# Shaping a minibinder for a phage-related protein

The target is a phage-related protein from Desulfovibrio gilichinskyi, or possibly one domain of it. Its site combines helices, a strand and nearby loops.

Target sequence: MIIPNPSILLTPLPKHMRLRTKTSCRYGKFTMIKPMSVNQRQLFWVGTSLKDLLGQPVEVRQCVGYALHVVQDGRTPENAKAFKQGGSGVIEISIDHDTDTFRTMYVAKLDKGVYVLQSFQMKSKSGKATPKADIDKIQARYKETLKADKE

The starting design is a helical minibinder of 82 residues: ESEEEKERKAIIKNLRKKLNKVIPPILIAPEDKKKSKKSLKKVSKEIKSFLKKSSSKFSKKEKREVKNLLKHIIILSDFLKQ

This is the structural model for those sequences.
Amino acid sequence: MIIPNPSILLTPLPKHMRLRTKTSCRYGKFTMIKPMSVNQRQLFWVGTSLKDLLGQPVEVRQCVGYALHVVQDGRTPENAKAFKQGGSGVIEISIDHDTDTFRTMYVAKLDKGVYVLQSFQMKSKSGKATPKADIDKIQARYKETLKADKE
Amino acid sequence: ESEEEKERKAIIKNLRKKLNKVIPPILIAPEDKKKSKKSLKKVSKEIKSFLKKSSSKFSKKEKREVKNLLKHIIILSDFLKQ
């Protein structure tokens, strides 16, 4: 009996072949977000954070948009980690795209919702350390956010 | 806090919620610009109508919050024109 190798045809691609070499996030540009329940947390854009995100490559915007959707649902997205230098509860989403790294800083453990503090392309050539000017901006916006959330 | 102040705060919160629902599709599904432009225009008209009817009564905080909503409307509108 000749069985066409159906197990080969049904074998999923290896994980490394599912990730595009250009962008580090797992969400493709064709992924659609469904609206969450009415309990979805509100999203606040601090300072120029929305404009800055919109200026990034489309693949990065899509990855960040999906990650923020996950955060609004009360979960922690992939490639998110604590950014203690920005303040207690500040979280960093890091996206590699081509040879560049893009970071979006948010805080989600506040009463009114999720606050996007900053979105930027890394300019440091000495590794992955966030530049001091960006840290200072994040810290200032974090303090403003704490006040705004208490109002 | 007066009843008028409570009503304005509720309206501003609702307008922000409506704008926040427009933003994720713009980030994630940028090819669907026509639908996003329509949704954004609707929210923009509601915010501008609220300004026209109520801005003389706004506190300093309310003026700042509505100004920020309008700023984001402009940013999103400019982005969708590209």
């Amino acid at each position: 009996m000749i069985i066409p190798n159906p197990s080969i045809l049904l074998t999923p691609l290896p994980k490394h072949m599912r990730l595009r070499t250009k962008t580090s996030c797992r969400y493709g540009k064709f992924t659609m977000i469904k609206p969450m329940s009415v309990n979805q947390r509100q999203l606040f854009w601090v300072g120029t954070s929305l404009k800055d995100l919109l200026g990034q490559p489309v693949e990065v915007r899509q990855c960040v948009g999906y990650a923020l959707h996950v955060v609004q649902d009360g979960r922690t997205p992939e490639n998110a980690k604590a950014f203690k230098q920005g303040g207690s509860g500040v979280i960093e989403i890091s996206i590699d795209h081509d040879t560049d790294t893009f970071r979006t800083m948010y805080v989600a453990k506040l009463d009114k919702g999720v606050y996007v503090l900053q979105s930027f392309q890394m300019k440091s050539k000495s590794g992955k350390a966030t530049p001091k000017a960006d840290i200072d901006k994040i810290q200032a916006r974090y303090k403003e956010t704490l006040k705004a959330d208490k109002e | 806090e007066s009843e008028e102040e409570k009503e304005r705060k509720a309206i501003i919160k609702n307008l922000r919620k409506k704008l926040n629902k427009v933003i994720p599709p713009i980030l994630i599904a940028p090819e669907d610009k026509k639908k996003s432009k329509k949704s954004l225009k609707k929210v923009s008209k509601e915010i501008k109508s609220f300004l026209k009817k109520s801005s003389s009564k706004f506190s300093k905080k309310e003026k700042r919050e509505v100004k920020n909503l309008l700023k984001h409307i402009i940013i999103l509108s400019d982005f969708l024109k590209q």

Initially, the binder's first and third helices provide most of the contacts, covering a surface that includes target F44, W45, L50, L54 and Y66. None of these binders has been made or assayed, so all structures and binding effects are predictions.

## 1. I23T and P24I

How do these neighboring mutations in the binder's first helix affect the starting design?

Result: The pair is predicted to strengthen binding and becomes the best design so far. Binder T23 keeps isoleucine's contacts with target W45 and L50. Binder I24 grazes target L43, G65, L68 and Q72, whereas proline had no steady partner. Binder N20 also gains a hydrogen bond to target W45, and binder K13 meets target Q42. Removing proline may relax the helix, though neither mutation is isolated.

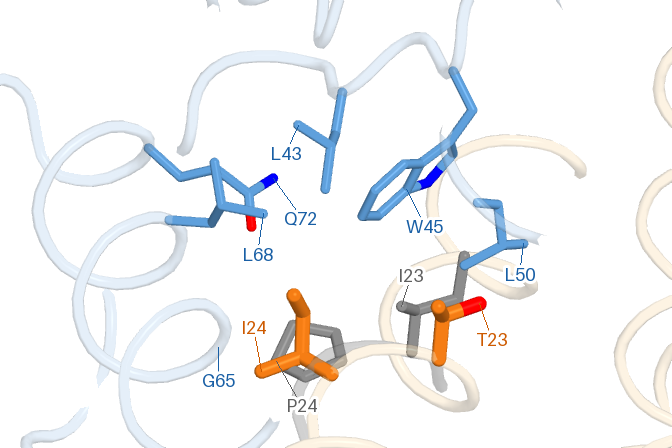
I23T and P24I near target L43, W45, L50 and G65, with old side chains gray, new ones orange and target residues blue. Here and below, any dashes link polar atoms that lie close in one sampled model; a bond that most other predictions lack is treated as absent in the text.

## 2. R16G, L27Q, I75V and L76N

What follows from these mutations across the first and third helices?

Result: The variant is far less likely to bind, by the model, and is discarded. No reliable binding arrangement emerges. Previously, binder R16 engaged target Q42 and F44, binder L27 lay against target L53, R61 and G65, and binder I75 and L76 shared target L50. Shrinking these side chains or making them polar plausibly removes too much hydrophobic contact.

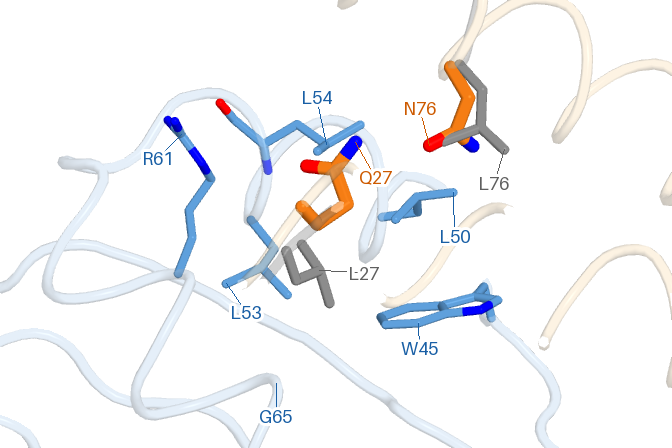
L27Q and L76N, overlaid on the earlier pose, near target L50, L53, R61 and G65.

## 3. N20M and I28K

How does the first helix respond to methionine at 20 and lysine at 28?

Result: Predicted binding weakens sharply, with no dependable pose, so both mutations are dropped. Binder N20 hydrogen-bonded to target W45 and the L43 backbone, which methionine's side chain cannot reproduce. Binder I28 rested on target I33, G65 and Y66, a largely nonpolar patch probably ill suited to lysine's charge. Either change could be responsible.

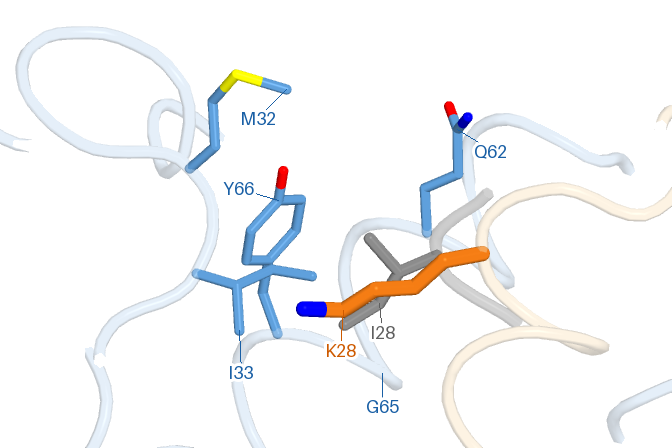
I28K, superimposed on the earlier pose, beside target I33, Q62, G65 and Y66.

## 4. R16D, N20F, I28S and P30F

What happens with these mutations in the first helix and the following loop?

Result: The variant scores far below the best design so far and is set aside. The model cannot place it convincingly. Phenylalanine lacks binder N20's hydrogen-bonding amide, and serine offers little of binder I28's hydrophobic surface. The variant also reverses the charge beside target Q42 and adds bulk where binder P30 met target V58 and Q62. The causes cannot be separated.

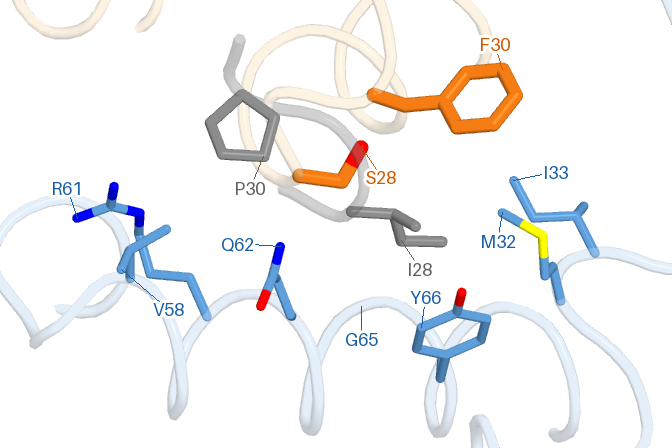
I28S and P30F, laid onto the earlier pose, near target V58, Q62, G65 and Y66.

## 5. K17G, K21I, P25K and K61I

What is the effect of these mutations in the first and third helices?

Result: They are predicted to boost binding, and all are carried forward in the new best design so far. Binder K21 only brushed target Q40, but I21 settles against target M36, S37 and V38. Binder K25 reaches target M36, as does I24, while binder K18 meets target V38. Binder G17 remains marginal. Binder I61 still touches target E151, giving up a hydrogen bond to its backbone but removing a positive charge near target K112. Better coverage of the hydrophobic loop and less repulsion may both contribute.

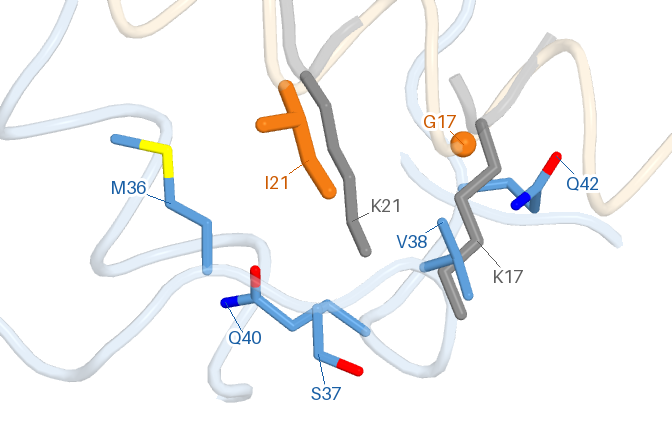
K21I and K17G beside target M36, S37, V38, Q40 and Q42.

## 6. K13I, L27D, I61M and I75M

How does the design fare with these changes to the first and third helices?

Result: The predicted effect is strongly negative, and the variant is rejected. Its placement is uncertain. Binder K13, I61 and I75 had touched target Q42, E151 and L50, respectively. The likeliest suspect is L27D, which would put a carboxylate where leucine covered target L53 and G65. Burying charge is costly, although the accompanying mutations prevent firm attribution.

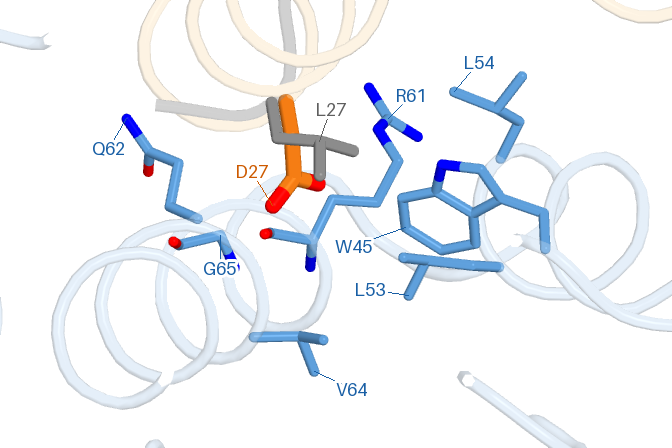
L27D, overlaid on the earlier pose, among target W45, L53, R61 and G65.

## 7. K25R, L27R, I28Y and F79Y

What do arginines at 25 and 27 and tyrosines at 28 and 79 do?

Result: The combination is predicted to diminish binding greatly and is not kept. The binder adopts a different pose, with Y28 occupying L27's former place against target L53, R61 and G65. Binder R27 merely skims target L9 and L54, R25 leaves target M36, and Y79 has no lasting contact. Charge at 27 and bulk at 28 may be incompatible with the earlier fit.

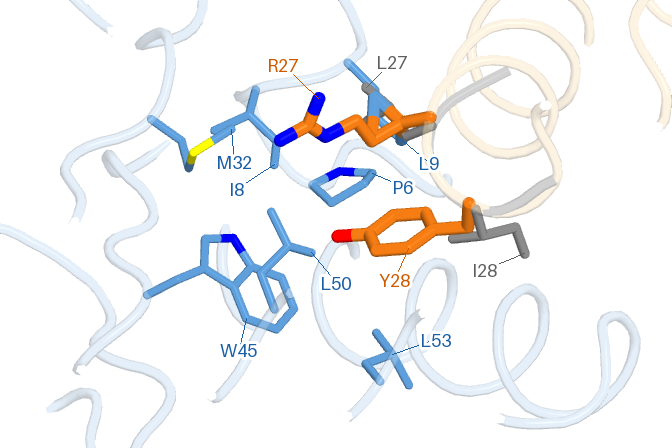
I28Y and L27R, with the old binder laid onto the new pose, near target L9, W45, L50 and L53.

## 8. I24W and L27W

What happens with two tryptophans in the first helix?

Result: This variant scores far below the best design so far, which stays in place. Binder W27 retains leucine's partners and adds target W45 and L68, while binder position 24 shifts from target M36 to G65. However, binder K18 and I21 lose target V38, and binder N20 loses its packing against target L43. The large rings may pry the helix away, so extra local contact need not help.

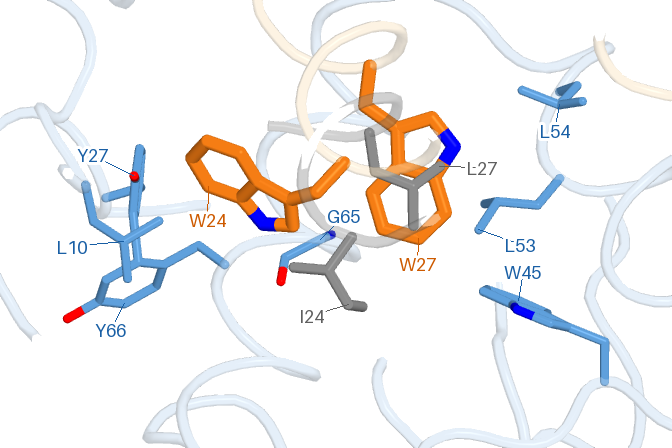
L27W and I24W near target W45, L53, L54, G65 and Y66.

## 9. N14L and F79H

How do leucine in the first helix and histidine late in the third compare?

Result: Predicted binding is about unchanged, and neither mutation is retained. Binder L14 sits against target V38, which asparagine only grazed. Binder H79 keeps phenylalanine's contact with target L54 but loses R61. A small gain and loss may cancel, or both may matter little.

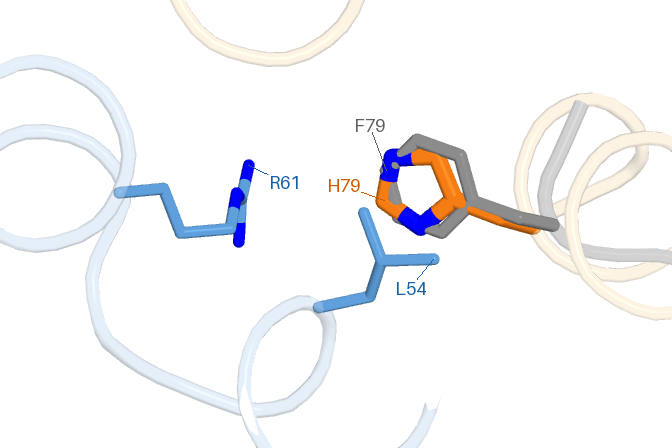
F79H beside target L54 and R61.

## 10. K25L, I28P, R64Y and F79I

What comes of these mutations, two each in the first and third helices?

Result: The model makes binding much less likely, so the variant is discarded. Binder P28 touches target T31 and Q62 but loses G65, Y66 and the backbone hydrogen bond to Q62. Proline lacks a backbone NH and may distort this helix end. Binder L25 leaves target M36, Y64 forfeits arginine's salt bridge to target E151, and I79 keeps only target L54. New contacts from binder L27 and A29 apparently cannot compensate.

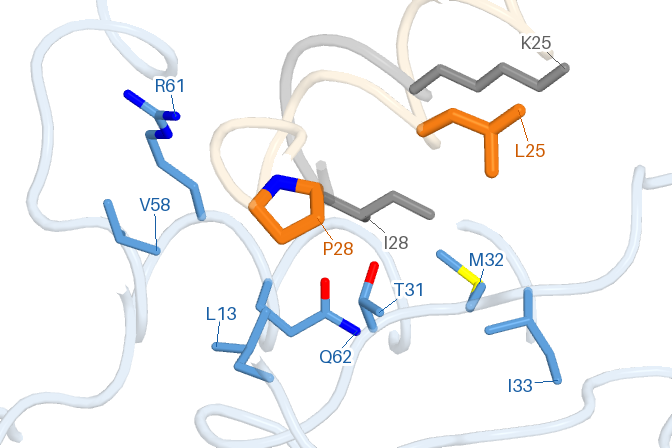
I28P and K25L near target T31, M32, I33 and Q62.

## 11. K25L and H72F

How does the binder respond to hydrophobic residues at 25 and 72?

Result: The predicted effect is roughly neutral, and the best design so far stands. Binder L25 touches target M36 as lysine did, suggesting that K25L alone does not explain variant 10. In the third helix, binder F72 adds target W45 to its L50 contact, but binder N20 loses its hydrogen bond to W45, perhaps offsetting that gain.

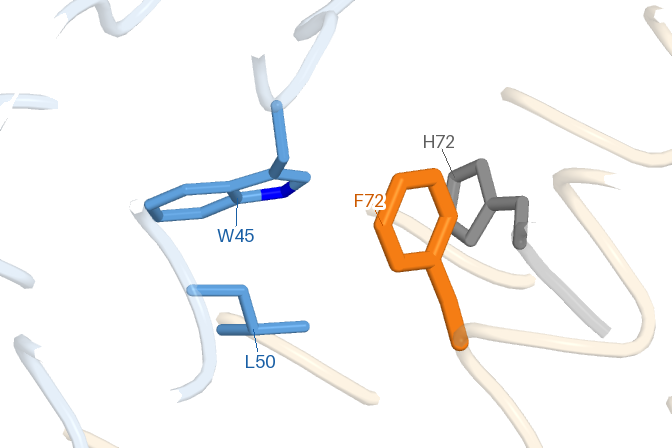
H72F beside target W45 and L50.

## 12. K13L, I26L, I61V and R64L

What is the effect of these aliphatic substitutions in the first and third helices?

Result: The variant scores about level with the best design so far and is not adopted. Binder L13 preserves the packing and hydrogen bond with target Q42, since that bond uses the binder's backbone. Binder position 26 still just brushes target L54. Binder V61 loosens its contact with target E151, and L64 loses the salt bridge there, suggesting that E151 is a minor anchor.

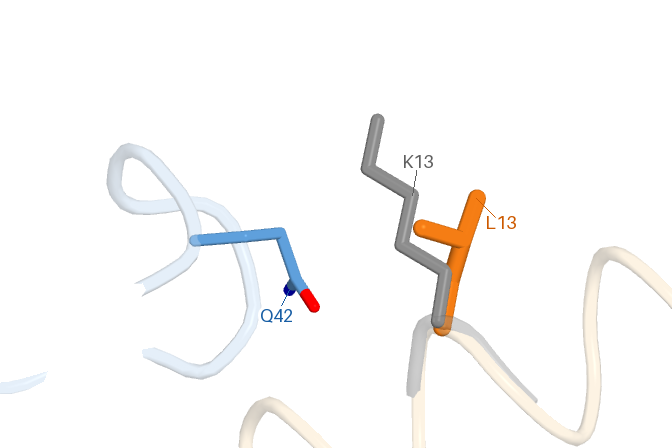
K13L beside target Q42.

## 13. R16L, I28V, H72V and I75Y

What follows when both contacting helices receive these mutations?

Result: Predicted binding holds steady, and the mutations are left behind. Binder V28 keeps target G65 and the backbone hydrogen bond to Q62, trading Y66 for I33. Valine may suffice because it resembles isoleucine. Binder L16 still covers target Q42 and F44, without arginine's hydrogen bond. Binder V72 and Y75 add target W45 and T48, respectively. Elsewhere, a new salt bridge to target K112 accompanies lost contacts with target V38.

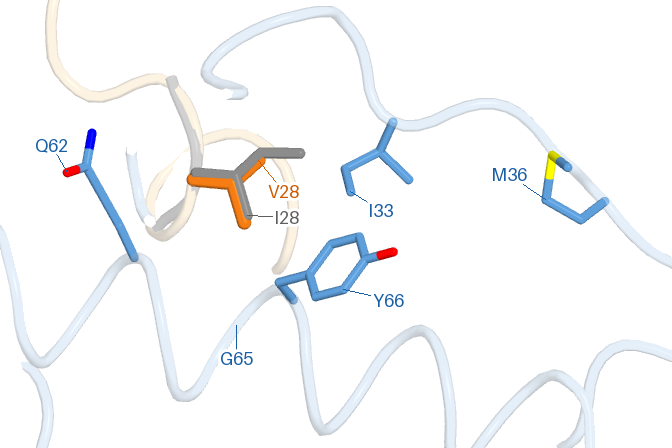
I28V near target I33, Q62, G65 and Y66.

## 14. R16N and I75L

What do asparagine in the first helix and leucine in the third change?

Result: The model predicts essentially the same binding, so neither is kept. Binder N16 gives up packing on target Q42 and F44 but hydrogen-bonds to Q42 and the L43 backbone. Binder L75 retains target L50 and K51 and adds L54. Both positions seem to allow alternative ways of making contact.

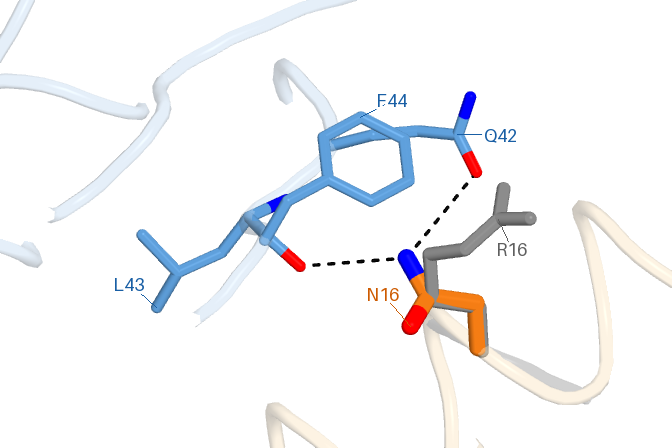
R16N beside target Q42, L43 and F44.

## 15. P30A and L76V

How do smaller residues in the loop and third helix fare?

Result: The variant is about as likely to bind, by the model, and is not carried forward. Binder A30 loses proline's contacts with target V58 and Q62, while position 76 remains marginal near target L50. Binder L27 gains target W45, which binder T23 loses, plus a backbone hydrogen bond with target Q62. These adjustments may compensate.

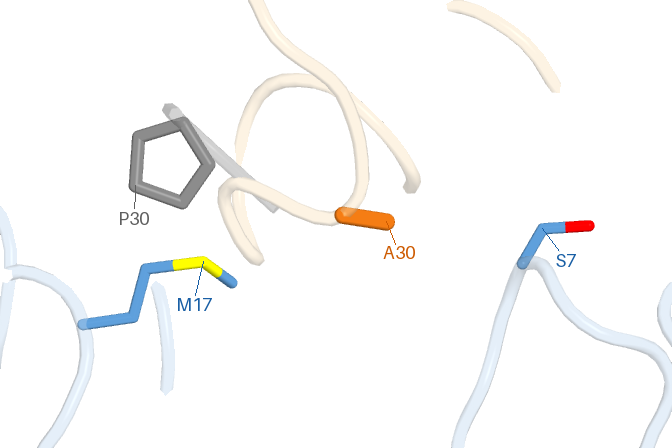
P30A, with the old binder laid onto the new pose, shown with target S7 and M17.

## 16. I21K, T23I, I24P and I28V

What happens when three first-helix positions regain their starting residues and 28 becomes valine?

Result: The changes are predicted to weaken binding and are dropped. Binder K21 and P24 have no steady partners, giving up isoleucine's contacts with the target's M36 loop. Binder I23 still meets target W45 and L50, but binder K13, N20 and V28 lose hydrogen bonds. Because I28V is tolerated in variant 13, the reversions are the likelier cause.

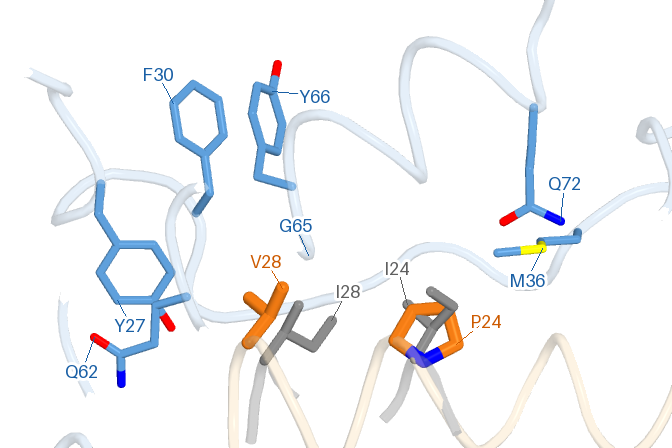
I28V and I24P near target M36, Q62, G65 and Y66.

## 17. S55G, E65Q, H72D and F79H

What is the effect of one second-helix mutation and three in the third helix?

Result: Predicted binding stays about the same, and the variant is not retained. Binder position 55 remains out of contact, and binder Q65, like glutamate, only grazes target K112. Binder D72 still touches target L50, while H79 keeps target L54 but loses R61. Binder R16 and N20 lose hydrogen bonds and K71 gains one. The contacts do not clearly explain this tolerance.

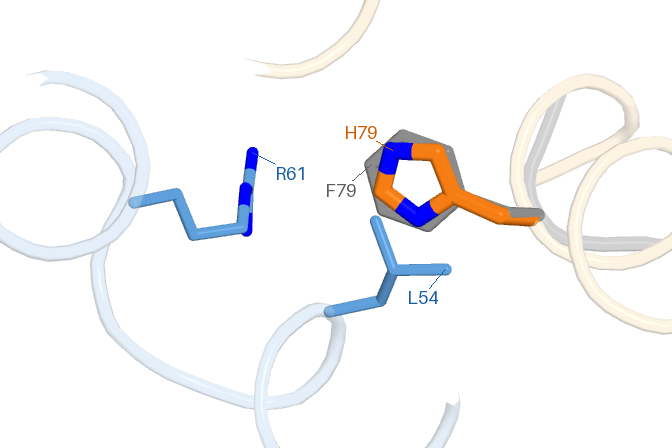
F79H next to target L54 and R61.

## What this target wants from a binder

The overall best design is variant 5, carrying K17G, K21I, I23T, P24I, P25K and K61I. It scores far above the start in predicted binding, and its interface is modelled with confidence.

Final sequence: ESEEEKERKAIIKNLRGKLNIVTIKILIAPEDKKKSKKSLKKVSKEIKSFLKKSSSKFSKIEKREVKNLLKHIIILSDFLKQ

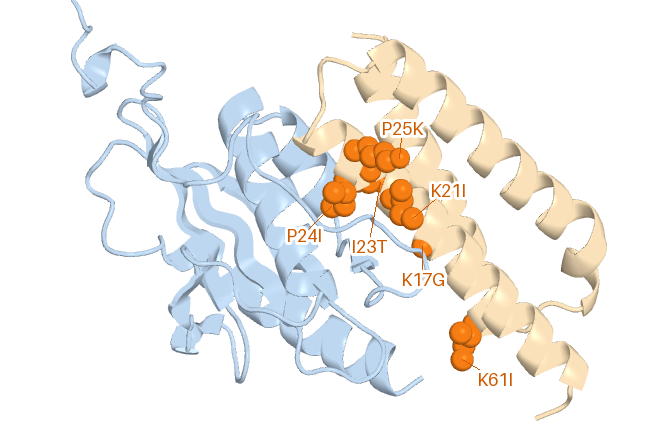
The whole final complex, with the target pale blue, the binder pale orange and side chains differing from the start as orange spheres.

The predictions favor an interface carried mainly by the binder's first helix, although grouped mutations make individual roles inferences. They favor leucine at binder position 27, against target L53, R61 and G65, and isoleucine or possibly valine at 28, with a backbone hydrogen bond to target Q62. Isoleucines at binder positions 21 and 24 suit the target loop around M36, and threonine at 23 fits beside target W45 and L50. Asparagine is favored at binder position 20, where it bonds to the target L43 backbone, though its bond to W45 appears dispensable.

The third helix covers target L50, K51 and L54 with more latitude. Binder position 72 accepts varied chemistry, 75 accepts isoleucine, leucine or tyrosine, and 79 accepts phenylalanine or histidine. An uncharged residue at binder position 61 avoids a like charge near target K112.

The predictions argue against polar, charged or oversized residues at binder position 27, against lysine, serine, tyrosine or proline at 28, against large hydrophobic residues at 20, and against proline or tryptophan at 24.